Side-chain swaps in a minibinder against a phospholipase D-like protein

The target was a phospholipase D-like domain-containing protein from Actinomycetes, possibly one domain of a larger chain. Its site combined helical surface with neighboring strands and loops.

Target sequence: MRTKPRNGLAIGDLLAAVLLSELCAPSAELWLVSGWLTDIPVLNNQTGQYDALVGEQRRSHLLLTDVLATIADRGAELHVAIRQVDHNERFAQRIIDRVDRGKVSVYRGADLHEKFLVGDDWLMKGSMNFTWNGVQVNEEHIDLEVGRQNAAQQRLELRTRWIEVE

Starting binder, 76 residues: MSEEELEKKAEEAKEKIKKAFKESEKNGGGFDSDFFDKIVKIFRDTVADLDGEDAIKILKMLKFPILDLVAFFIEN

Structure prediction before any mutation:
Amino acid sequence: MRTKPRNGLAIGDLLAAVLLSELCAPSAELWLVSGWLTDIPVLNNQTGQYDALVGEQRRSHLLLTDVLATIADRGAELHVAIRQVDHNERFAQRIIDRVDRGKVSVYRGADLHEKFLVGDDWLMKGSMNFTWNGVQVNEEHIDLEVGRQNAAQQRLELRTRWIEVE
Amino acid sequence: MSEEELEKKAEEAKEKIKKAFKESEKNGGGFDSDFFDKIVKIFRDTVADLDGEDAIKILKMLKFPILDLVAFFIEN
């Protein structure tokens, strides 16, 4: 891989692009896994640019929970696995409040080290946390795998770990 | 609008998205705010005269072009 200019490139921009693709055609099953999760702004909506995709009454900046709630409202089964720390409870509370009952499940673990987002046909993973600093400084490595097989395998492992124990 | 016409509009939008990305990457940007503004404009221009059902069909056709650009950018 040649060195790309990644100075100033926020992981949030890559996340925004993946979320934009989900707003175009939502996955049936979507997992967000993170040890440190902040409700970051992901889409600039100052002029209502995304209103056709997300609906009216959206803020000038769409936060991660705004976009995830829209995706869940459009049929996605949303699963959020987080480390059990106070910081993450604000995100958990927001997503539970914003998403219809039965469309989001939140799981808490003490030793959660994985950091990824996975849908039906893609898997985005890396060593970053979803934080303002991690997004802005771009200190983490990130990878996106497009394809149904790897995504399905990851979702199967997540279901085994977080759902089948219930 | 007919399926053939929607597919043609979607292909035109895909090409505009690819072109906008190449221009952004040439200038060292990639997935920056200027690129996203261009994408939103392409979406708006493409669906400006469509009803909501046809607009949704075109947006579904644009999901994988976007994902492929992200994957390409990450690897290159």

The binder's second helix lay against target Asp13, Ala16, Ala17, Leu20, Gln49 and Tyr50. Its third helix ran from target Cys24 and Ala25 across Ser21 to the strand residues Trp122 and Leu144. All structures and effects on binding described here were computed estimates, and none was measured. Each candidate was compared with the parent, the best design up to that point. Swaps always refer to binder residues.

The first candidate carried Leu67Ile, at a third-helix leucine that rested on target Val18, Ser21 and Trp122. Predicted affinity fell sharply, and no reliable binding arrangement emerged. Isoleucine is as large and greasy as leucine but branches nearer the backbone, so this spot probably selected for shape.

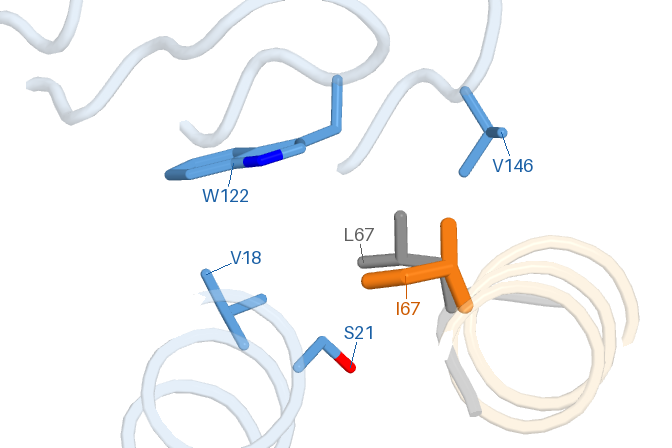
Leu67Ile near target Val18, Ser21, Trp122 and Val146, with the old side chain gray, the new one orange and target residues blue. In every panel, a dashed line is a polar contact in that particular model; only those that persist from model to model count as bonds in the text.

Asp68Asn and Val70Thr were combined in the third helix, where Asp68 grazed target Val146 and Val70 lay on target Leu144. The pair was favored by the calculation and entered the parent. Asn68 remained peripheral, while Thr70 kept Leu144 and added target Ala17. Several other contacts shifted, with binder Leu67 trading target Val18 for Val146. Removing a negative charge near an acidic surface may have helped, as may the adjusted fit, but neither swap was tested alone.

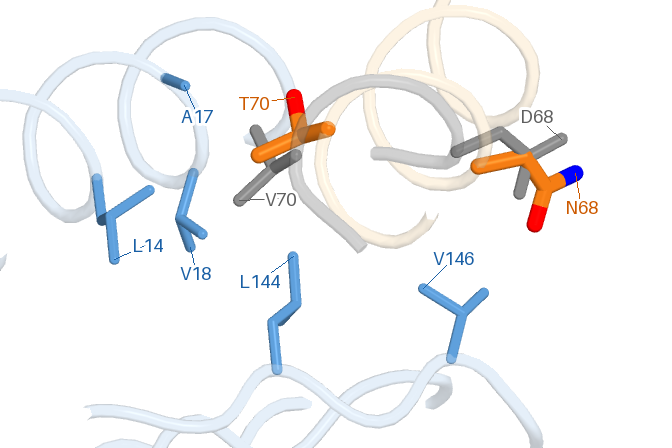
Val70Thr and Asp68Asn with target Leu14, Ala17, Val18, Leu144 and Val146.

Ile66Val shortened a third-helix side chain that touched target Ser21. It was predicted to weaken binding greatly, and the complex could no longer be modelled with confidence. The loss of a single carbon may have loosened the packing against the target helix.

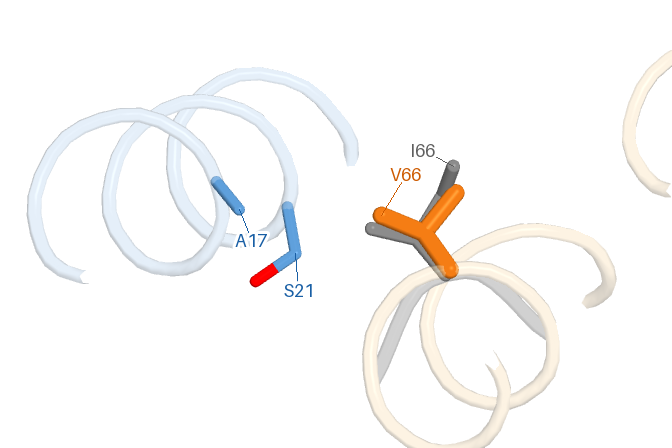
Ile66Val beside target Ala17 and Ser21.

The next candidate joined Phe43Lys with Asn68Leu. Phe43, in the second helix, covered target Leu20, Cys24 and Leu53, whereas Asn68 only brushed target Val146. This design ranked far lower and had no dependable placement. A charged lysine on that nonpolar patch was the likelier cause, although Leu68 could have contributed.

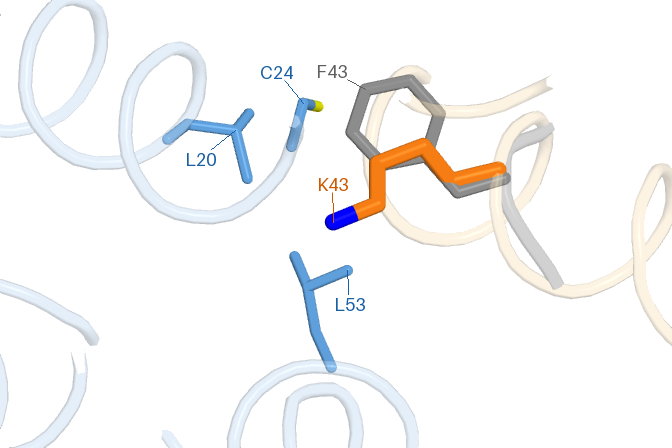
Phe43Lys, laid onto the parent's pose, with target Leu20, Cys24 and Leu53.

Arg44Val replaced a second-helix arginine that hydrogen-bonded to the backbone of target Gln49. Predicted affinity fell. Val44 touched target Ala52 instead, and binder Ile66 lost contact with target Ser21. The new nonpolar contact apparently did not offset what was given up.

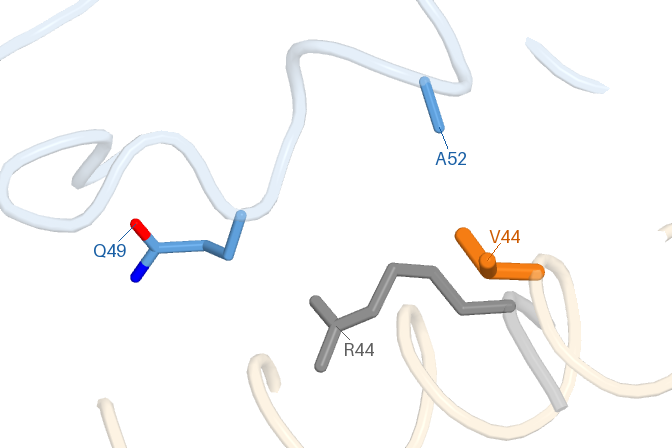
Arg44Val near target Gln49 and Ala52.

Leu59Met and Phe64Ile altered two third-helix residues, the first resting on target Cys24 and the second on target Asp121 and Val146. The calculation strongly disfavored the combination. Met59 retained Cys24, but Ile64 reached only Asp121. Binder Phe43 also lost target Leu53, and binder Ile66 lost target Ser21. The broad ring at position 64 may have been needed to span its partners, though the two effects could not be separated.

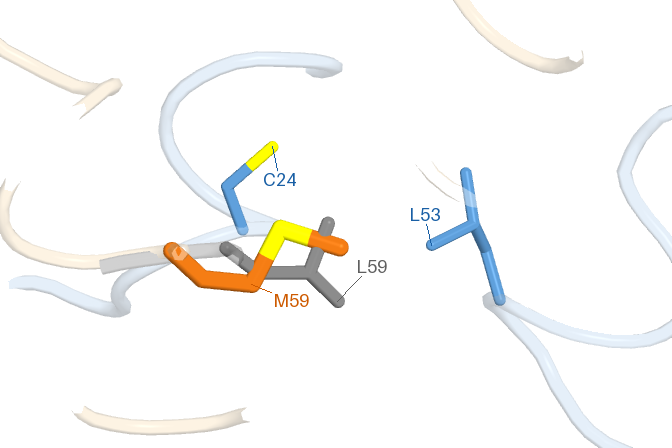
Leu59Met with target Cys24 and Leu53.

Lys60Met was paired with Leu67Asp. In the parent, Lys60 lay against target Ala25, and Leu67 against target Ser21, Trp122 and Val146. The swaps were predicted to diminish binding severely, and no credible complex was found. Burying a carboxylate in a largely nonpolar spot near target Glu22 would be costly, which made Asp67 the main suspect. The effect of Met60 remained unknown.

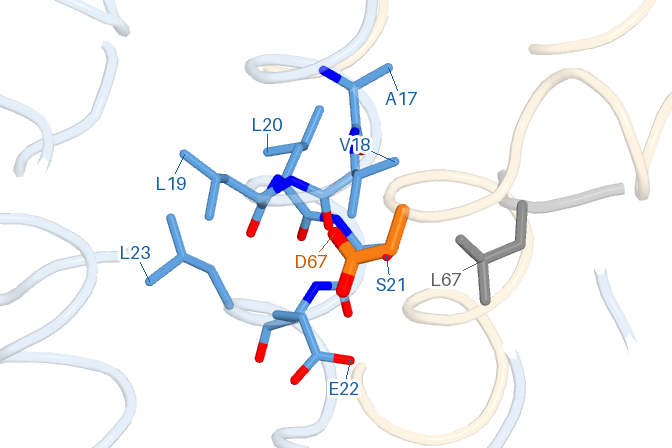
Leu67Asp, laid onto the parent's pose, beside target residues Ala17 through Leu23.

Phe72Ala removed a third-helix ring that had no consistent contact with the target. The candidate ranked higher and became the parent. Ala72 did not engage the target either, so the contacts offered no explanation. Alanine's preference for helices may have played a part.

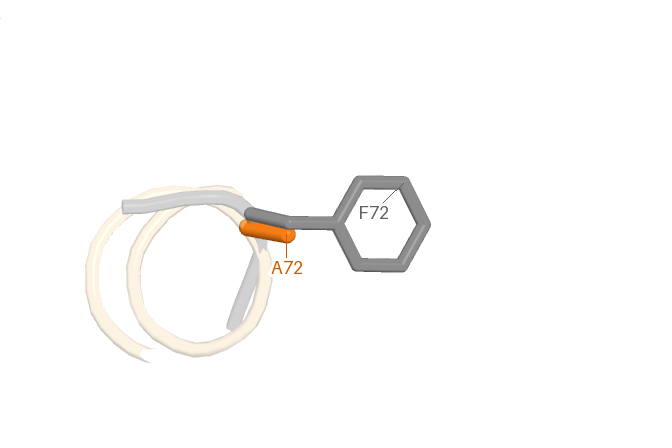
Phe72Ala, with no target residue close enough to be drawn.

Arg44Thr and Val47Ile were made together in the second helix. Arg44 still bonded to the backbone of target Gln49, while Val47 had no lasting target partner. Predicted affinity rose, and both swaps were kept. Thr44 rested on target Ala52, as valine had, and Ile47 stayed clear of the target. The arginine's hydrogen bond was therefore dispensable in this setting. The contacts did not reveal whether the gain came from threonine's polarity, packing by Ile47 within the binder or the changed parent.

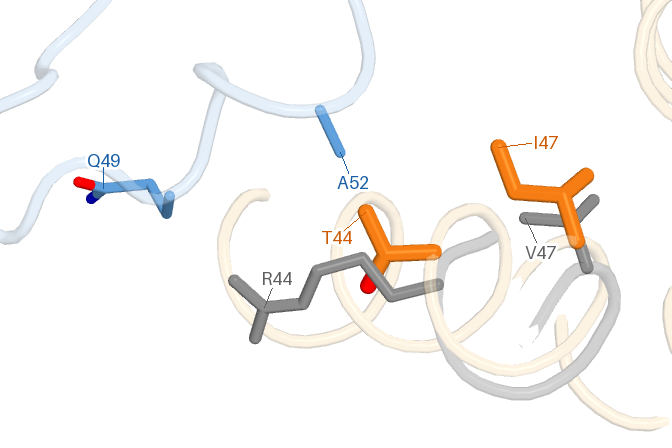
Arg44Thr and Val47Ile with target Gln49 and Ala52.

Leu67Phe placed an aromatic ring where leucine met target Ser21, Trp122 and Val146. It was heavily disfavored by the calculation, which gave no trustworthy binding geometry. The ring was probably too bulky. Together with the isoleucine and aspartate results, this suggested a space closely fitted to leucine.

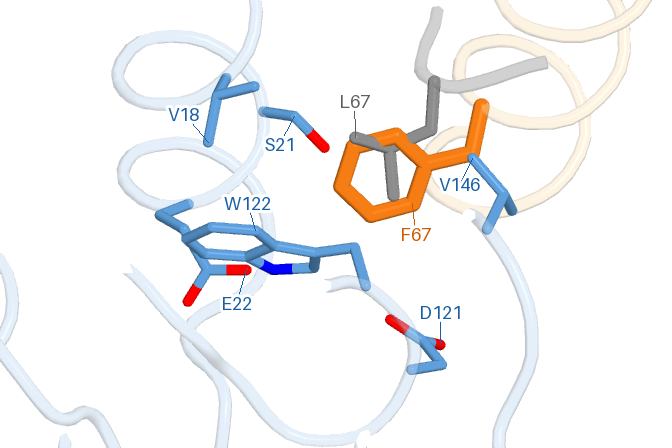
Leu67Phe among target Val18, Ser21, Glu22, Asp121, Trp122 and Val146.

Phe36Thr changed a second-helix residue that lay across target Asp13, Ala16 and Ala17. Predicted affinity dropped steeply. Thr36 made none of those contacts and merely skimmed target Tyr50. The small alanines likely offered a flat surface that a ring could cover and a short polar side chain could not.

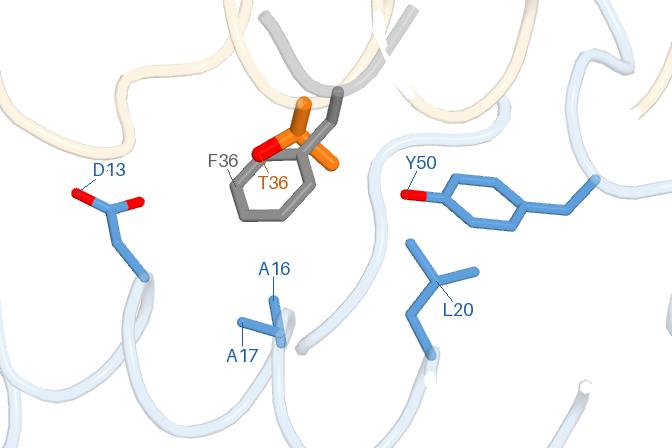
Phe36Thr with target Asp13, Ala16, Ala17, Leu20 and Tyr50.

Ser33Pro fell in the loop before the second helix, where serine lightly touched target Asn44. The swap was predicted to strengthen binding and was carried forward. Pro33 had no regular target contact. Target Leu20 gained contact with binder Phe36 while losing binder Ile39 and Phe43, and binder Phe31 left target Ala17. Proline may have stiffened the loop and reseated the adjoining helix.

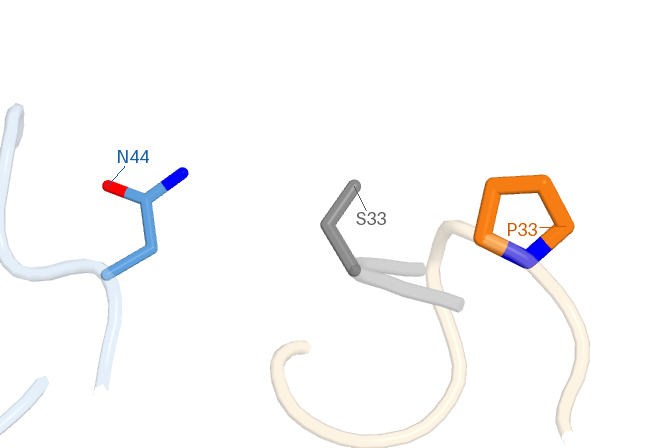
Ser33Pro near target Asn44.

Another candidate combined Val40Thr with Phe73Ala. Val40, in the second helix, contacted target Gln49 and Tyr50, and Phe73, in the third, lay on the target loop residues Arg6 and Leu9. The design ranked much lower. Thr40 kept Gln49 and formed a hydrogen bond to Tyr50, but Ala73 scarcely reached Leu9. Binder Phe36 also lost target Leu20, and binder Thr44 lost target Ala52. Uncovering the loop plausibly outweighed the new bond, although either swap could have been responsible.

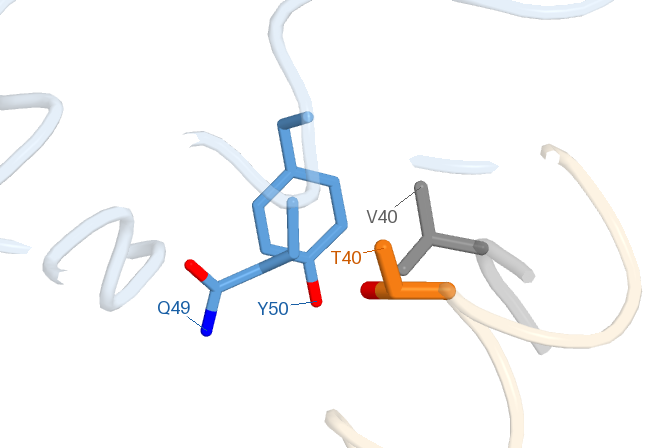
Val40Thr beside target Gln49 and Tyr50.

Phe36Thr was then tried with Ile74Ala. Phe36 now spanned target Asp13, Ala16, Ala17 and Leu20, while Ile74, in the third helix, sat on target Leu14 and Leu144. A large fall in predicted affinity followed. Thr36 held only Ala16, and Ala74 made glancing contact with target Leu14, Ile142 and Leu144. Both swaps thinned the nonpolar packing, but Phe36Thr had caused a large fall alone, so the cost of Ala74 was uncertain.

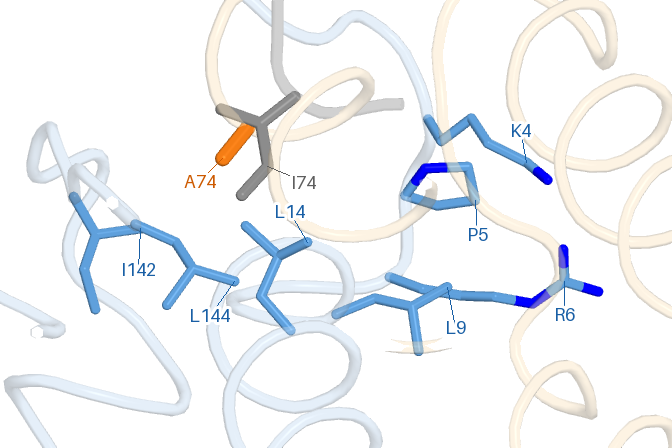
Ile74Ala with target Lys4, Pro5, Arg6, Leu9, Leu14, Ile142 and Leu144.

Leu59Tyr and Ile74Trp enlarged two third-helix residues. Leu59 touched target Cys24 and Leu53, and Ile74 touched target Leu14 and Leu144. The pair was predicted to diminish binding substantially. Tyr59 kept both partners. Trp74 left Leu144, spread over target Pro5, Leu9, Ala10, Ile11 and Leu14, and made hydrogen bonds involving the backbone with target Arg2 and Ile142. Meanwhile, binder Phe31 lost target Leu9 and Asp13, and binder Asp37 lost its hydrogen bond to target Gln49. The added bulk may have displaced useful contacts, though neither swap was isolated.

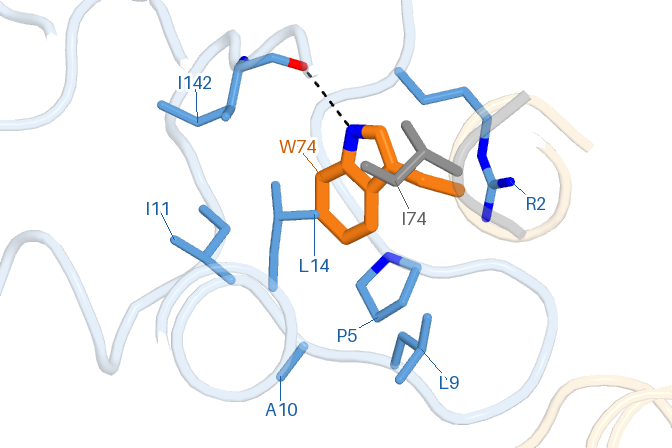
Ile74Trp with target Arg2, Pro5, Leu9, Ala10, Ile11, Leu14 and Ile142.

The best design overall carried Ser33Pro, Arg44Thr, Val47Ile, Asp68Asn, Val70Thr and Phe72Ala. It ranked far higher than the starting binder, and its interface was predicted with confidence.

Final binder: MSEEELEKKAEEAKEKIKKAFKESEKNGGGFDPDFFDKIVKIFTDTIADLDGEDAIKILKMLKFPILNLTAAFIEN

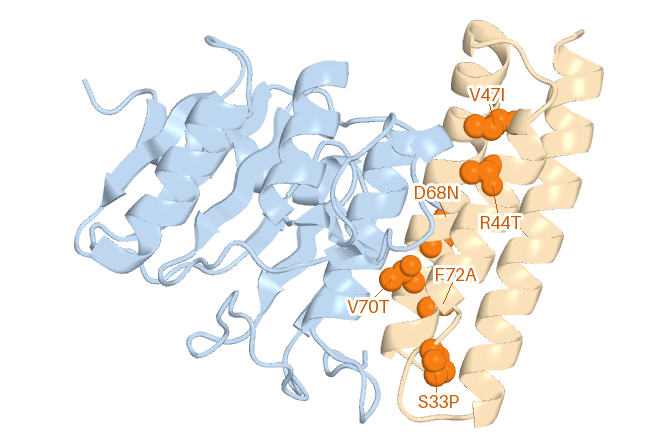
The final complex, with the target pale blue, the binder pale orange and side chains that differ from the start shown as orange spheres.

The predictions favored a closely fitted, mostly nonpolar interface. Single swaps supported three binder residues most clearly: leucine at 67 against target Ser21, Trp122 and Val146, isoleucine at 66 against target Ser21, and phenylalanine at 36 over target Ala16 and Ala17. Paired swaps argued less directly for keeping rings at 43, 64 and 73 and aliphatic side chains at 40, 59 and 74. Binder Lys63 formed a salt bridge with target Glu22 but was never varied. Gains came with modest changes around these anchors: proline at 33, alanine at 72, threonine at 44 with isoleucine at 47, and asparagine at 68 with threonine at 70. The calculation disfavored designs that shortened or reshaped the anchors, put charge on nonpolar patches or added bulk at fitted positions, even when new contacts formed.